Designing a nanobody against a DUF1841 family protein

The target is a DUF1841 family protein from Betaproteobacteria, and the sequence used here may be just one domain of it. The site is largely helical, with a hydrophobic center and polar or charged residues around the rim.

Target sequence: MKEYNPESAPEPESWLELDEQERLLLVERYHRLERIKLPNLTMHALFHTIVENQIASNLEPVVGAVERLMKEGLSRHDAVHAVGSVVAEHLFELLKNKPDDDAATTQARYNAAVERLNATSWRGGQR

Starting nanobody (VHH, 113 residues): QVQLQESGGGLVQAGGSLRLSCAASGNTYSIYFMGWYRQAPGKEREFVAAILNTGPLKYADSVKGRFTISRDNAKNTVYLQMNSLKPEDTAVYYCASLLNGYWGQGTQVTVSS

Predicted structure:
């Protein structure tokens, strides 16, 4: 894969064959070339890449949420960012609290947060 | 599904050092966020350290300056270097893929006085 564009879902097999560093660099490169100023480009690209990994791995709550958000009027890029905000919140909640849940419970909590996303509240919460 | 296997535990005298390893295997959509937790007998599991694929993220206050988390992304392996060990560091140490909720089986660390 030579180039990444968030408006076009990467081919899952091609995406997953890249190593993690290569995926991160492709996402960083897109945001840099599009002249998007970000206070922490690397962290932004990390959350974005995690969401693309989830989509390529067919994590159905994420795939479904991206499709739903786009039907509600978000671009694919904005839909990926909306899910990325849930990843970021999930990560920082885990760091503040002792995780005492098994994998299924942890996954269910993440899935529920992703399923609660909607385009109206996402747009209203934009900085 | 990710499988995590810890190794490197054992018995060590206070003031000594150990290096724990966590090898990740299997397929998953991400192992970007990894961490170490520990559980002493009769106590709750507690956070030790966390790392992103880009570098260390956080340490528990009780281990700052003594423990170092690192990773080798080519090997999908996370390390915990534990220096200046104290008897209160005695615990089963667990590796975790925190976003996905996968845990290893744990490795015993025993620090004798």
């Amino acid at each position: 894969m030579k180039e990444y564009n968030p408006e076009s879902a990467p081919e899952p097999e091609s995406w997953l064959e890249l190593d993690e560093q290569e995926r991160l660099l492709l996402v960083e490169r897109y945001h840099r070339l599009e002249r998007i100023k970000l206070p922490n480009l690397t962290m932004h690209a990390l959350f974005h890449t995690i969401v693309e990994n989830q989509i390529a791995s067919n994590l159905e709550p994420v795939v479904g949420a991206v499709e739903r958000l786009m039907k509600e009027g978000l671009s694919r890029h904005d839909a990926v960012h909306a899910v990325g905000s849930v990843v970021a919140e999930h990560l920082f909640e885990l760091l503040k609290n002792k995780p005492d849940d098994d994998a299924a419970t942890t996954q269910a909590r993440y899935n529920a947060a992703v399923e609660r996303l909607n385009a109206t509240s996402w747009r209203g919460g934009q900085r | 599904q990710v499988q995590l296997q810890e190794s490197g535990g054992g018995l060590v005298q206070a003031g000594g050092s150990l290096r724990l390893s966590c090898a990740a295997s299997g397929n998953t959509y991400s192992i970007y966020f990894m961490g170490w937790y520990r559980q002493a007998p009769g106590k709750e599991r507690e956070f030790v350290a966390a790392i992103l694929n880009t570098g260390p993220l956080k340490y528990a206050d009780s281990v700052k300056g003594r423990f170092t988390i690192s990773r080798d992304n080519a090997k999908n392996t996370v390390y915990l270097q534990m220096n200046s060990l104290k008897p209160e560091d005695t615990a089963v140490y667990y590796c975790a893929s925190l976003l996905n909720g996968y845990w290893g089986q744990g490795t015993q660390v025993t620090v004798s006085s």

Numbering runs sequentially along each chain and follows no antibody scheme. All structures and binding outcomes here are computed; nothing has been measured.

At the start, the nanobody's CDR1 lies against the target surface running from Glu20 to Leu59, CDR2 reaches target Met43, Leu46, Leu91 and Leu95, and CDR3 meets target Ile50, His90 and Leu94. The framework leans on target Leu95 and Pro99. Each variant is made from the working design, meaning the best so far, and compared with it. Edits always refer to the nanobody.

1. L57V+L98P. Leu57 in CDR2 rests on target Leu91 and Leu95, and Leu98 in CDR3 on target Leu94. The variant ranks worse and is dropped. The model cannot place it reliably. Valine shortens the reach to the target's leucines and proline constrains the loop backbone, so either could be responsible.

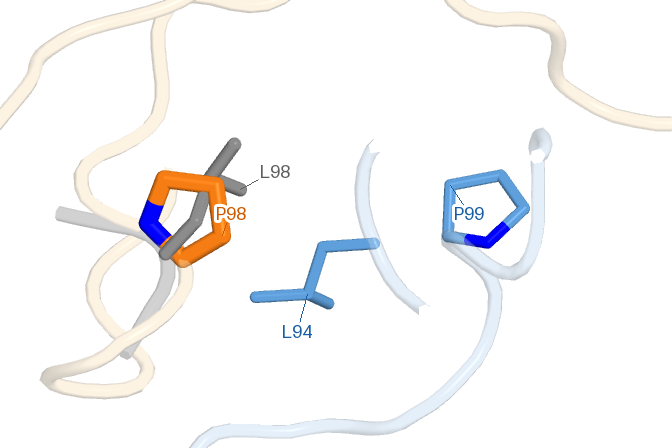
L98P near target Leu94 and Pro99, with the old side chain in gray, the new one in orange and target residues in blue. Dashes in these pictures mark polar contacts in a single prediction; the description keeps to bonds found in a majority of the models.

2. Y32H+L98I. Tyr32 in CDR1 hydrogen-bonds to target Glu20 and lies against target Leu46, Thr49 and Ile50, while Leu98 contacts target Leu94. By the model, this pair is less likely to bind, and its placement is uncertain. Histidine offers less hydrophobic surface than tyrosine, but its effect cannot be separated from the CDR3 edit.

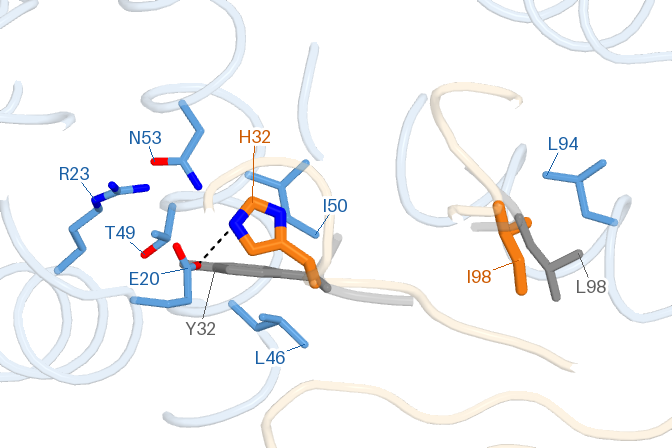
Y32H and L98I with target Glu20, Leu46, Thr49, Ile50 and Leu94.

3. I31R. Ile31 in CDR1 has no persistent contact with the target. The variant is predicted to bind more tightly and becomes the working design. Arg31 forms a salt bridge with target Glu20. The likely gain comes from replacing an idle hydrophobic side chain with a positive one long enough to reach that carboxylate.

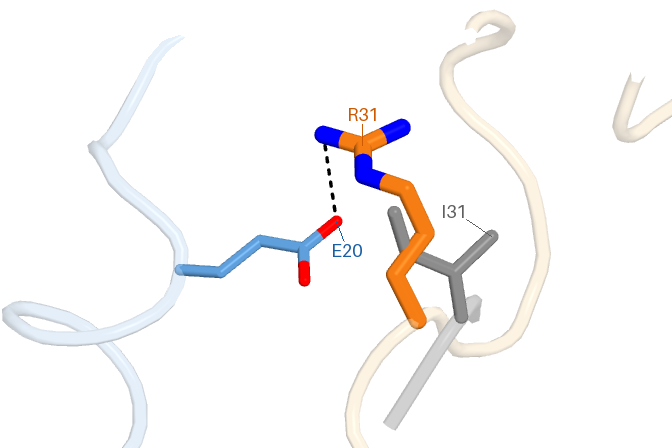
I31R beside target Glu20.

4. Y29F. Tyr29 in CDR1 sits against target Gln54 and Leu59. The edit ranks lower, so tyrosine stays. No dependable pose emerges. Only the hydroxyl is removed, which suggests that it suits this partly polar edge, although no hydrogen bond from it is seen.

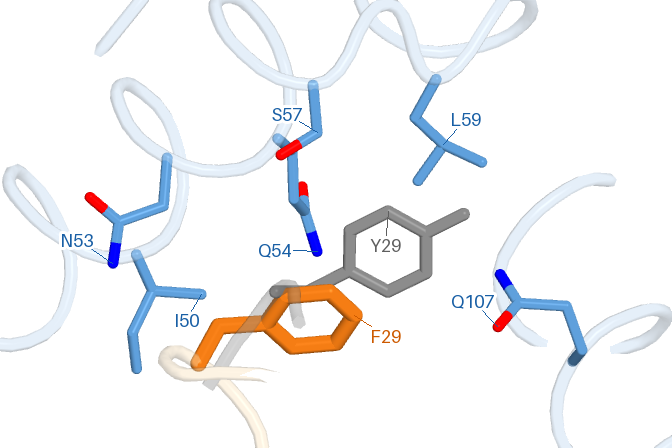
Y29F near target Asn53, Gln54, Ser57 and Leu59.

5. L98I. Leu98 now only grazes target Leu94 and Thr106. On its own, the edit is predicted to destabilize the complex, and it is not kept. The pose is uncertain, and such light contacts do not explain the loss. Isoleucine branches next to the backbone and may alter the shape of this short CDR3.

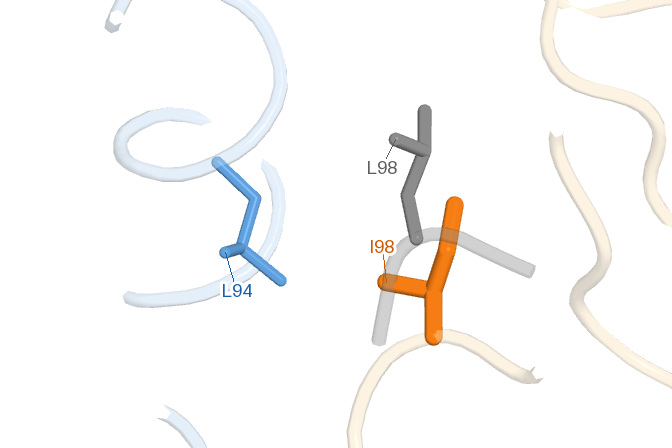
L98I next to target Leu94.

6. R31L. Arg31 holds the salt bridge to target Glu20. With leucine the nanobody is predicted to bind more weakly, and arginine is retained. The model finds no convincing placement. Since isoleucine and leucine both trail arginine here, the charge is probably what counts.

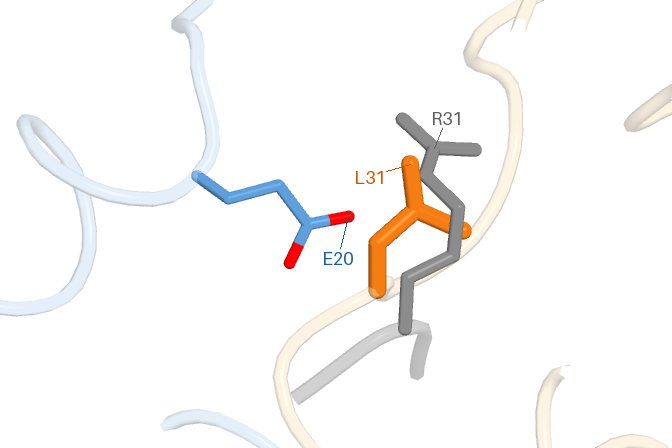
R31L beside target Glu20.

7. S30L+G101V. Ser30 in CDR1 has no steady partner, and Gly101 in CDR3 makes a backbone-to-backbone hydrogen bond with target Ala103. The variant ranks far worse and is discarded. It has no trustworthy pose. Valine may crowd the close backbone approach that glycine allows, though Leu30 could also contribute.

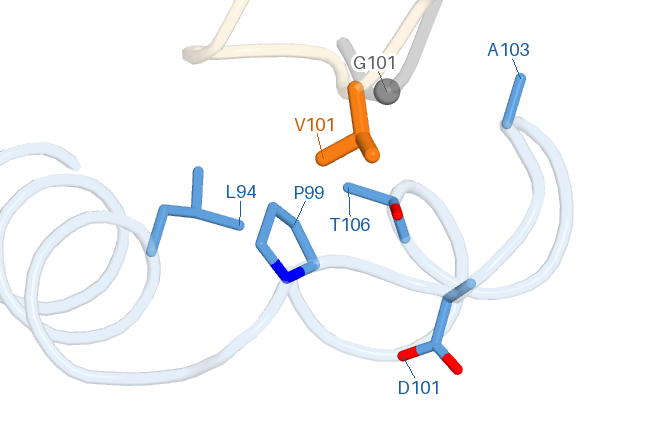
G101V, with the variant laid onto the earlier design's pose, near target Pro99, Asp101, Ala103 and Thr106.

8. Y32L. Tyr32 hydrogen-bonds to the backbone of target Glu20 and covers target Leu46, Thr49 and Ile50. The model makes the leucine variant less likely to bind, so it is set aside. Its position on the target is unresolved. Tyrosine seems to do two jobs, packing with its ring and bonding with its hydroxyl, and neither leucine nor histidine would reproduce both.

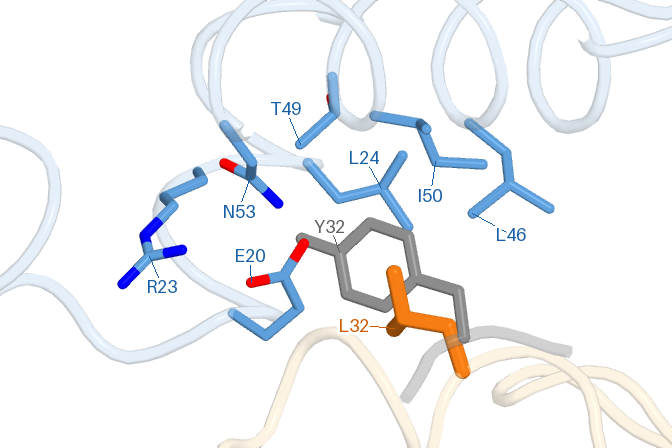
Y32L among target Glu20, Leu46, Thr49 and Ile50.

9. T28F. Thr28 in CDR1 just brushes target Glu20. Phenylalanine ranks worse and is not adopted. With no reliable pose, the cause is unclear, but a large nonpolar ring may be a poor neighbor for this charged part of the rim.

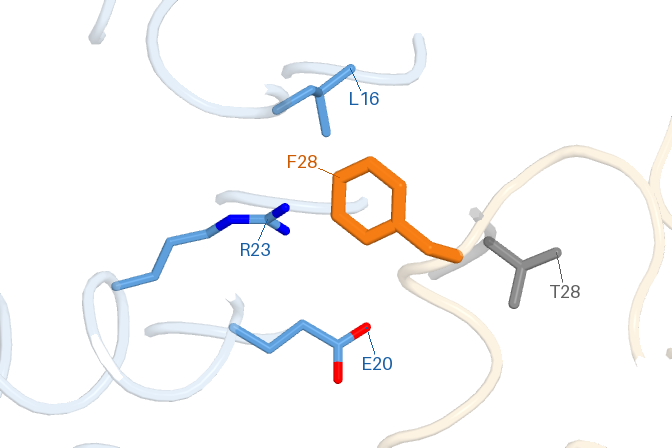
T28F near target Leu16, Glu20 and Arg23.

10. G55I. Gly55 in CDR2 makes no lasting target contact. The edit is predicted to stabilize the complex and is carried forward. Ile55 lightly touches target Thr42, Met43 and Leu46. Nanobody Leu52 gains target Phe47, nanobody Asn53 gains target Leu46, and nanobody Phe33 gains target Leu94, while CDR3 Leu99 loses its backbone hydrogen bond to target His90. The benefit may come as much from reseating CDR2 as from the isoleucine's own contacts.

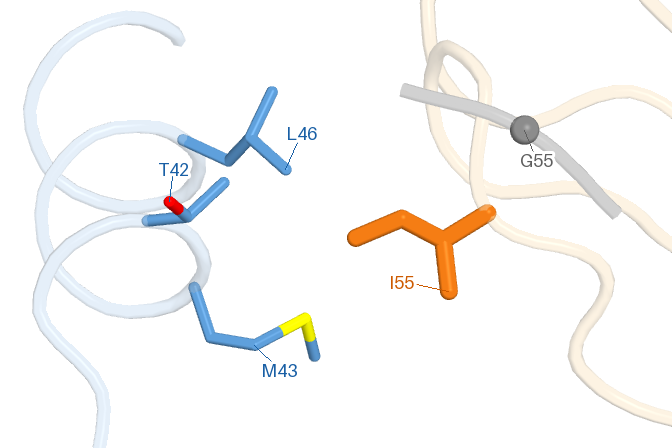
G55I facing target Thr42, Met43 and Leu46.

11. N27R+F33W. In CDR1, Asn27 grazes target Ser57, and Phe33 presses on target Leu91, Leu94 and Leu95. This variant is predicted to bind much more weakly and is dropped. It cannot be placed with confidence. Tryptophan may be too bulky for the center of the interface, but Arg27 is not tested separately.

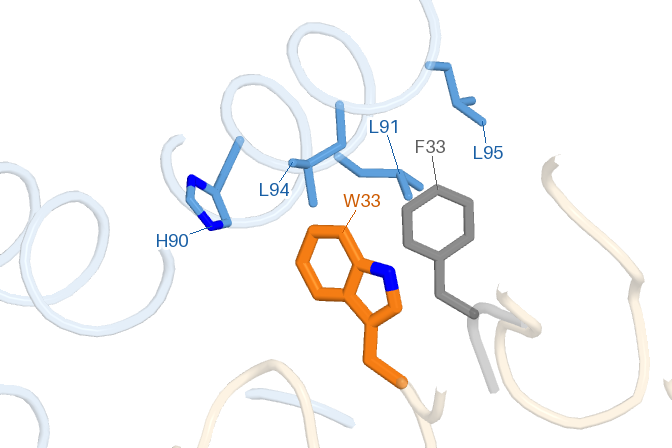
F33W against target His90, Leu91, Leu94 and Leu95.

12. Y102V. Tyr102 in CDR3 lies on target Ala103. The ranking is essentially unchanged, and the working design keeps tyrosine. Val102 has no steady target contact, so the packing on Ala103 appears to be worth little at this stage.

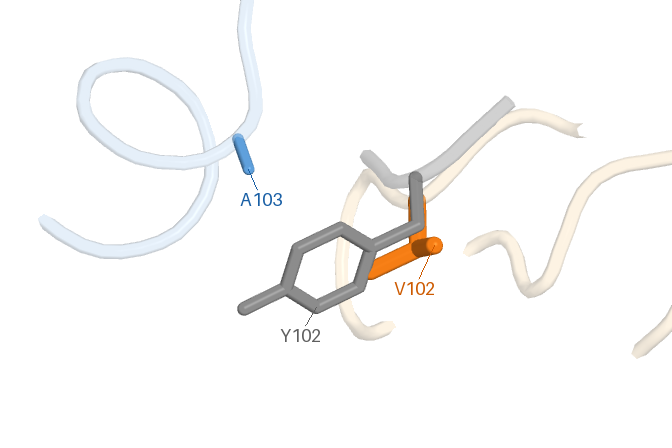
Y102V beside target Ala103.

13. F33Y+L99F. Phe33 contacts target Leu91, Leu94 and Leu95, and Leu99 in CDR3 fits against target Ile50, His90 and Leu91. The pair ranks far lower and is rejected. No credible pose is found. Both edits add bulk around target Leu91, and tyrosine brings a hydroxyl into nonpolar surroundings, so crowding by either or both is plausible.

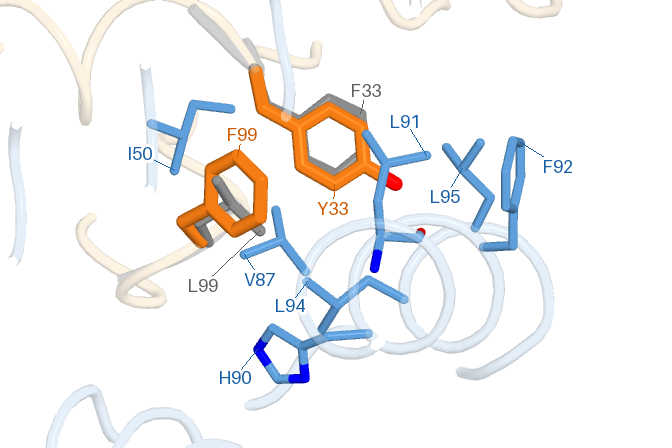
L99F and F33Y, with the variant laid onto the earlier design's pose, near target Ile50, Val87, His90, Leu91, Leu94 and Leu95.

14. F33I+N100E. Phe33 sits on the same target leucines, while Asn100 in CDR3 skims target Ala103, Thr106 and Gln107. By the model, the variant is more likely to bind, and both edits enter the working design. Ile33 contacts target Ile50 and Leu91, and Glu100 makes a backbone hydrogen bond with target Gln107. Nanobody Leu98 reaches target Leu95 and Leu99 regains its bond to target His90, although Leu52 loses target Phe47. Less bulk at position 33 may let CDR3 settle closer, but the credit cannot be divided between the edits.

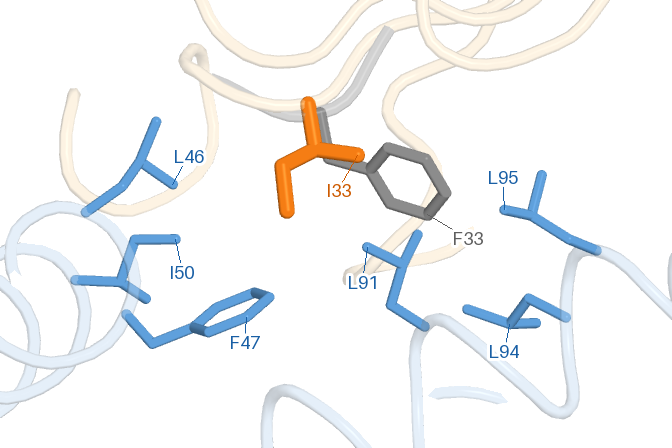
F33I among target Ile50, Leu91, Leu94 and Leu95.

15. L57E+L98K. Nanobody Leu57 and Leu98 both rest on target Leu95. The pair is predicted to destabilize the complex greatly, and both leucines stay. The pose is undetermined. Putting charges against a hydrophobic patch probably costs them their hydration with little in return.

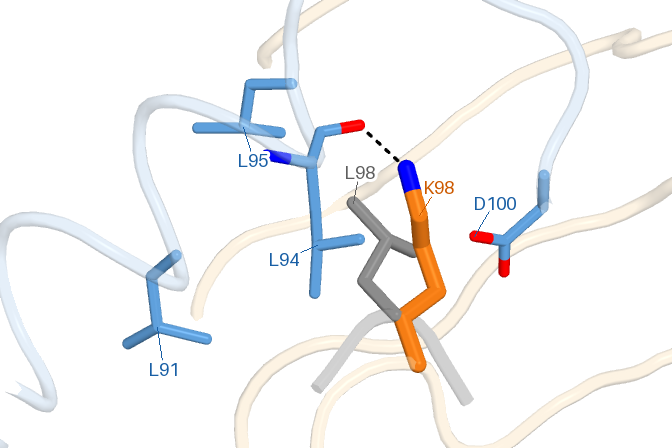
L98K near target Leu91, Leu94, Leu95 and Asp100.

16. R31H+L52Q. Arg31 lies along target Glu20 and pairs with its charge, and Leu52 in CDR2 contacts target Met43 and Leu46. The variant ranks worse and is not kept. His31 hardly reaches Glu20, and Gln52 retains only Leu46. Framework Tyr37 gains a hydrogen bond to the backbone of target Leu94, but nanobody Tyr29, Ile33 and Leu57 each lose packing. Both the missing salt bridge and the polar glutamine on a nonpolar surface could contribute.

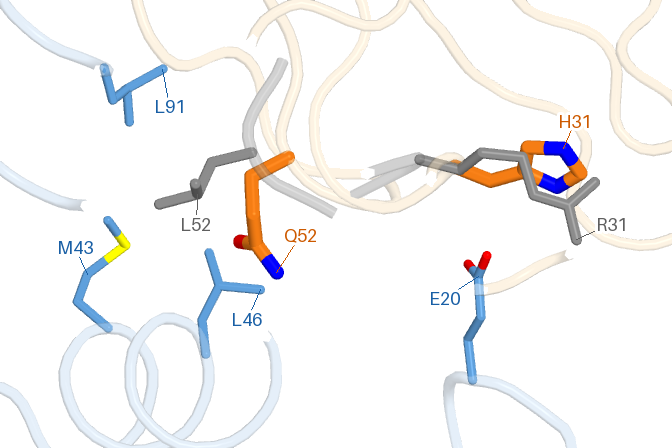
L52Q and R31H with target Glu20, Met43, Leu46 and Leu91.

17. Y29L. Tyr29 now spreads across target Asn53, Gln54, Ser57 and Leu59. Predicted binding is far weaker with leucine, so tyrosine remains. Leu29 keeps only Gln54, nanobody Arg31 loses its packing on target Glu20, and framework Asn73 loses its packing on target Gln21. Together with Y29F, this suggests that the whole tyrosine, ring and hydroxyl, helps hold CDR1 in place.

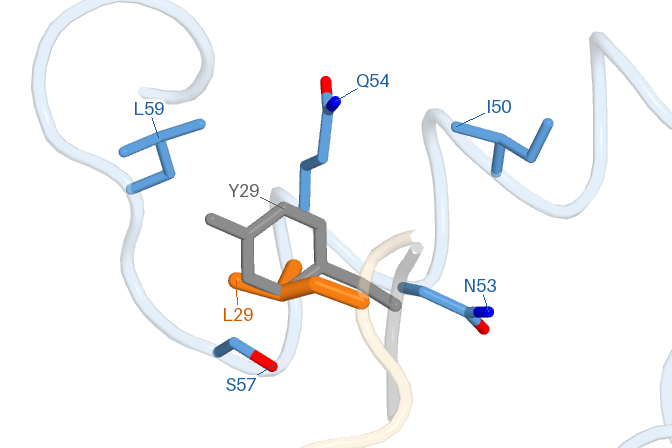
Y29L near target Asn53, Gln54, Ser57 and Leu59.

18. I33A+T54N. Ile33 contacts target Ile50 and Leu91, whereas Thr54 in CDR2 has no stable partner. The variant ranks higher and becomes the working design. Ala33 only grazes Leu91, and Asn54 also lacks steady contact. Nanobody Ala50 now meets target Leu95 and Leu52 gains target Phe47 and Leu91, while Leu98 leaves target Leu95. A small residue at 33 may let CDR2 close in, which fits the other variants there, though Asn54 could also be shaping the loop.

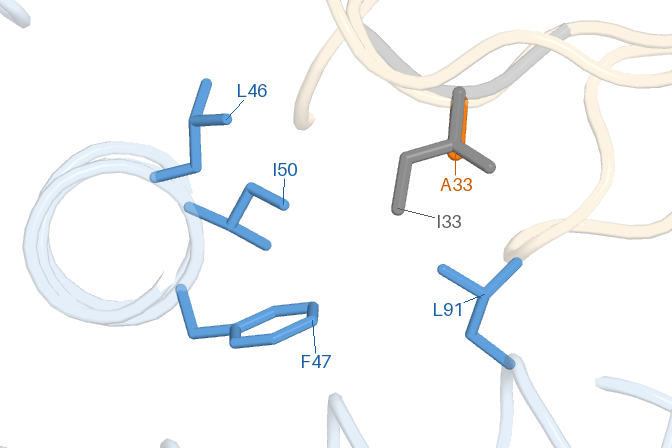
I33A near target Leu46, Phe47, Ile50 and Leu91.

19. N53L+Y102L. Nanobody Asn53 hydrogen-bonds to target Gln21 and touches target Leu46. Tyr102 lies on target Ala103 and now also hydrogen-bonds to target Gln107. By the model, the variant is much less likely to bind, and it is dropped. Leu53 contacts target Leu24 and Leu46 and Leu102 skims Ala103, but both hydrogen bonds disappear. Nanobody Ala33 gains packing on target Leu91, while Arg31 and Tyr32 lose packing and Leu99 loses its bond to target His90. The earlier tolerance of valine at 102 points toward N53L, but only tentatively, since Tyr102 had no bond to Gln107 then.

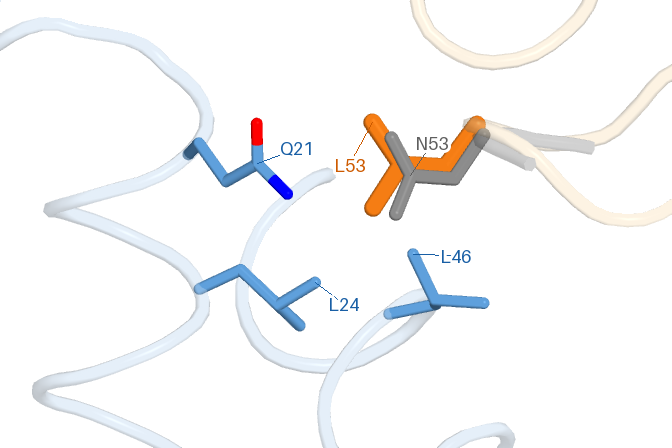
N53L with target Gln21, Leu24 and Leu46.

The best design overall comes from variant 18 and carries I31R+F33A+T54N+G55I+N100E relative to the start. It ranks far better than the starting nanobody, and its interface is predicted with confidence.

Final sequence: QVQLQESGGGLVQAGGSLRLSCAASGNTYSRYAMGWYRQAPGKEREFVAAILNNIPLKYADSVKGRFTISRDNAKNTVYLQMNSLKPEDTAVYYCASLLEGYWGQGTQVTVSS

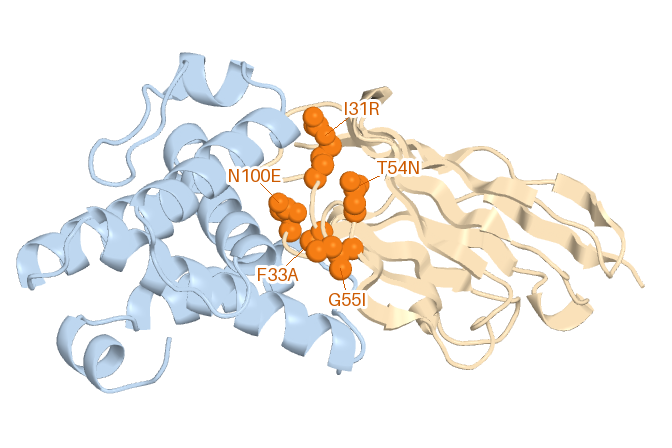
The whole final complex, with the target in pale blue, the nanobody in pale orange and side chains that differ from the start as orange spheres.

On the rim of this target, the predictions favor specific polar partners. The clearest are in CDR1: arginine at 31 for target Glu20, tyrosine at 32 to bond to that residue's backbone while covering target Leu46, Thr49 and Ile50, and tyrosine at 29 against target Gln54 and Leu59. Nanobody Asn53 and Asn73 bond to target Gln21, and Glu100 and Tyr102 to target Gln107. Framework Glu44, Arg45 and Arg71 form salt bridges with target Lys98, Asp101 and Glu20, respectively, though no variant tests them.

In the center, the predictions favor moderately sized aliphatic side chains. Nanobody leucines at 52, 57, 98 and 99 cover the hydrophobic surface around target Leu46, Ile50, Leu91 and Leu95, and isoleucine is preferred to glycine at 55. Position 33 appears to do best when small, although it is only ever changed alongside another residue.

By the same predictions, the edits to avoid are those that remove the positive charge at 31, replace either tyrosine at 29 or 32, or put phenylalanine at 28 or isoleucine at 98. Paired edits also argue, less directly, against charges beside target Leu95, extra bulk at nanobody positions 33, 99 and 101, and trading rim hydrogen bonds for hydrophobic contact.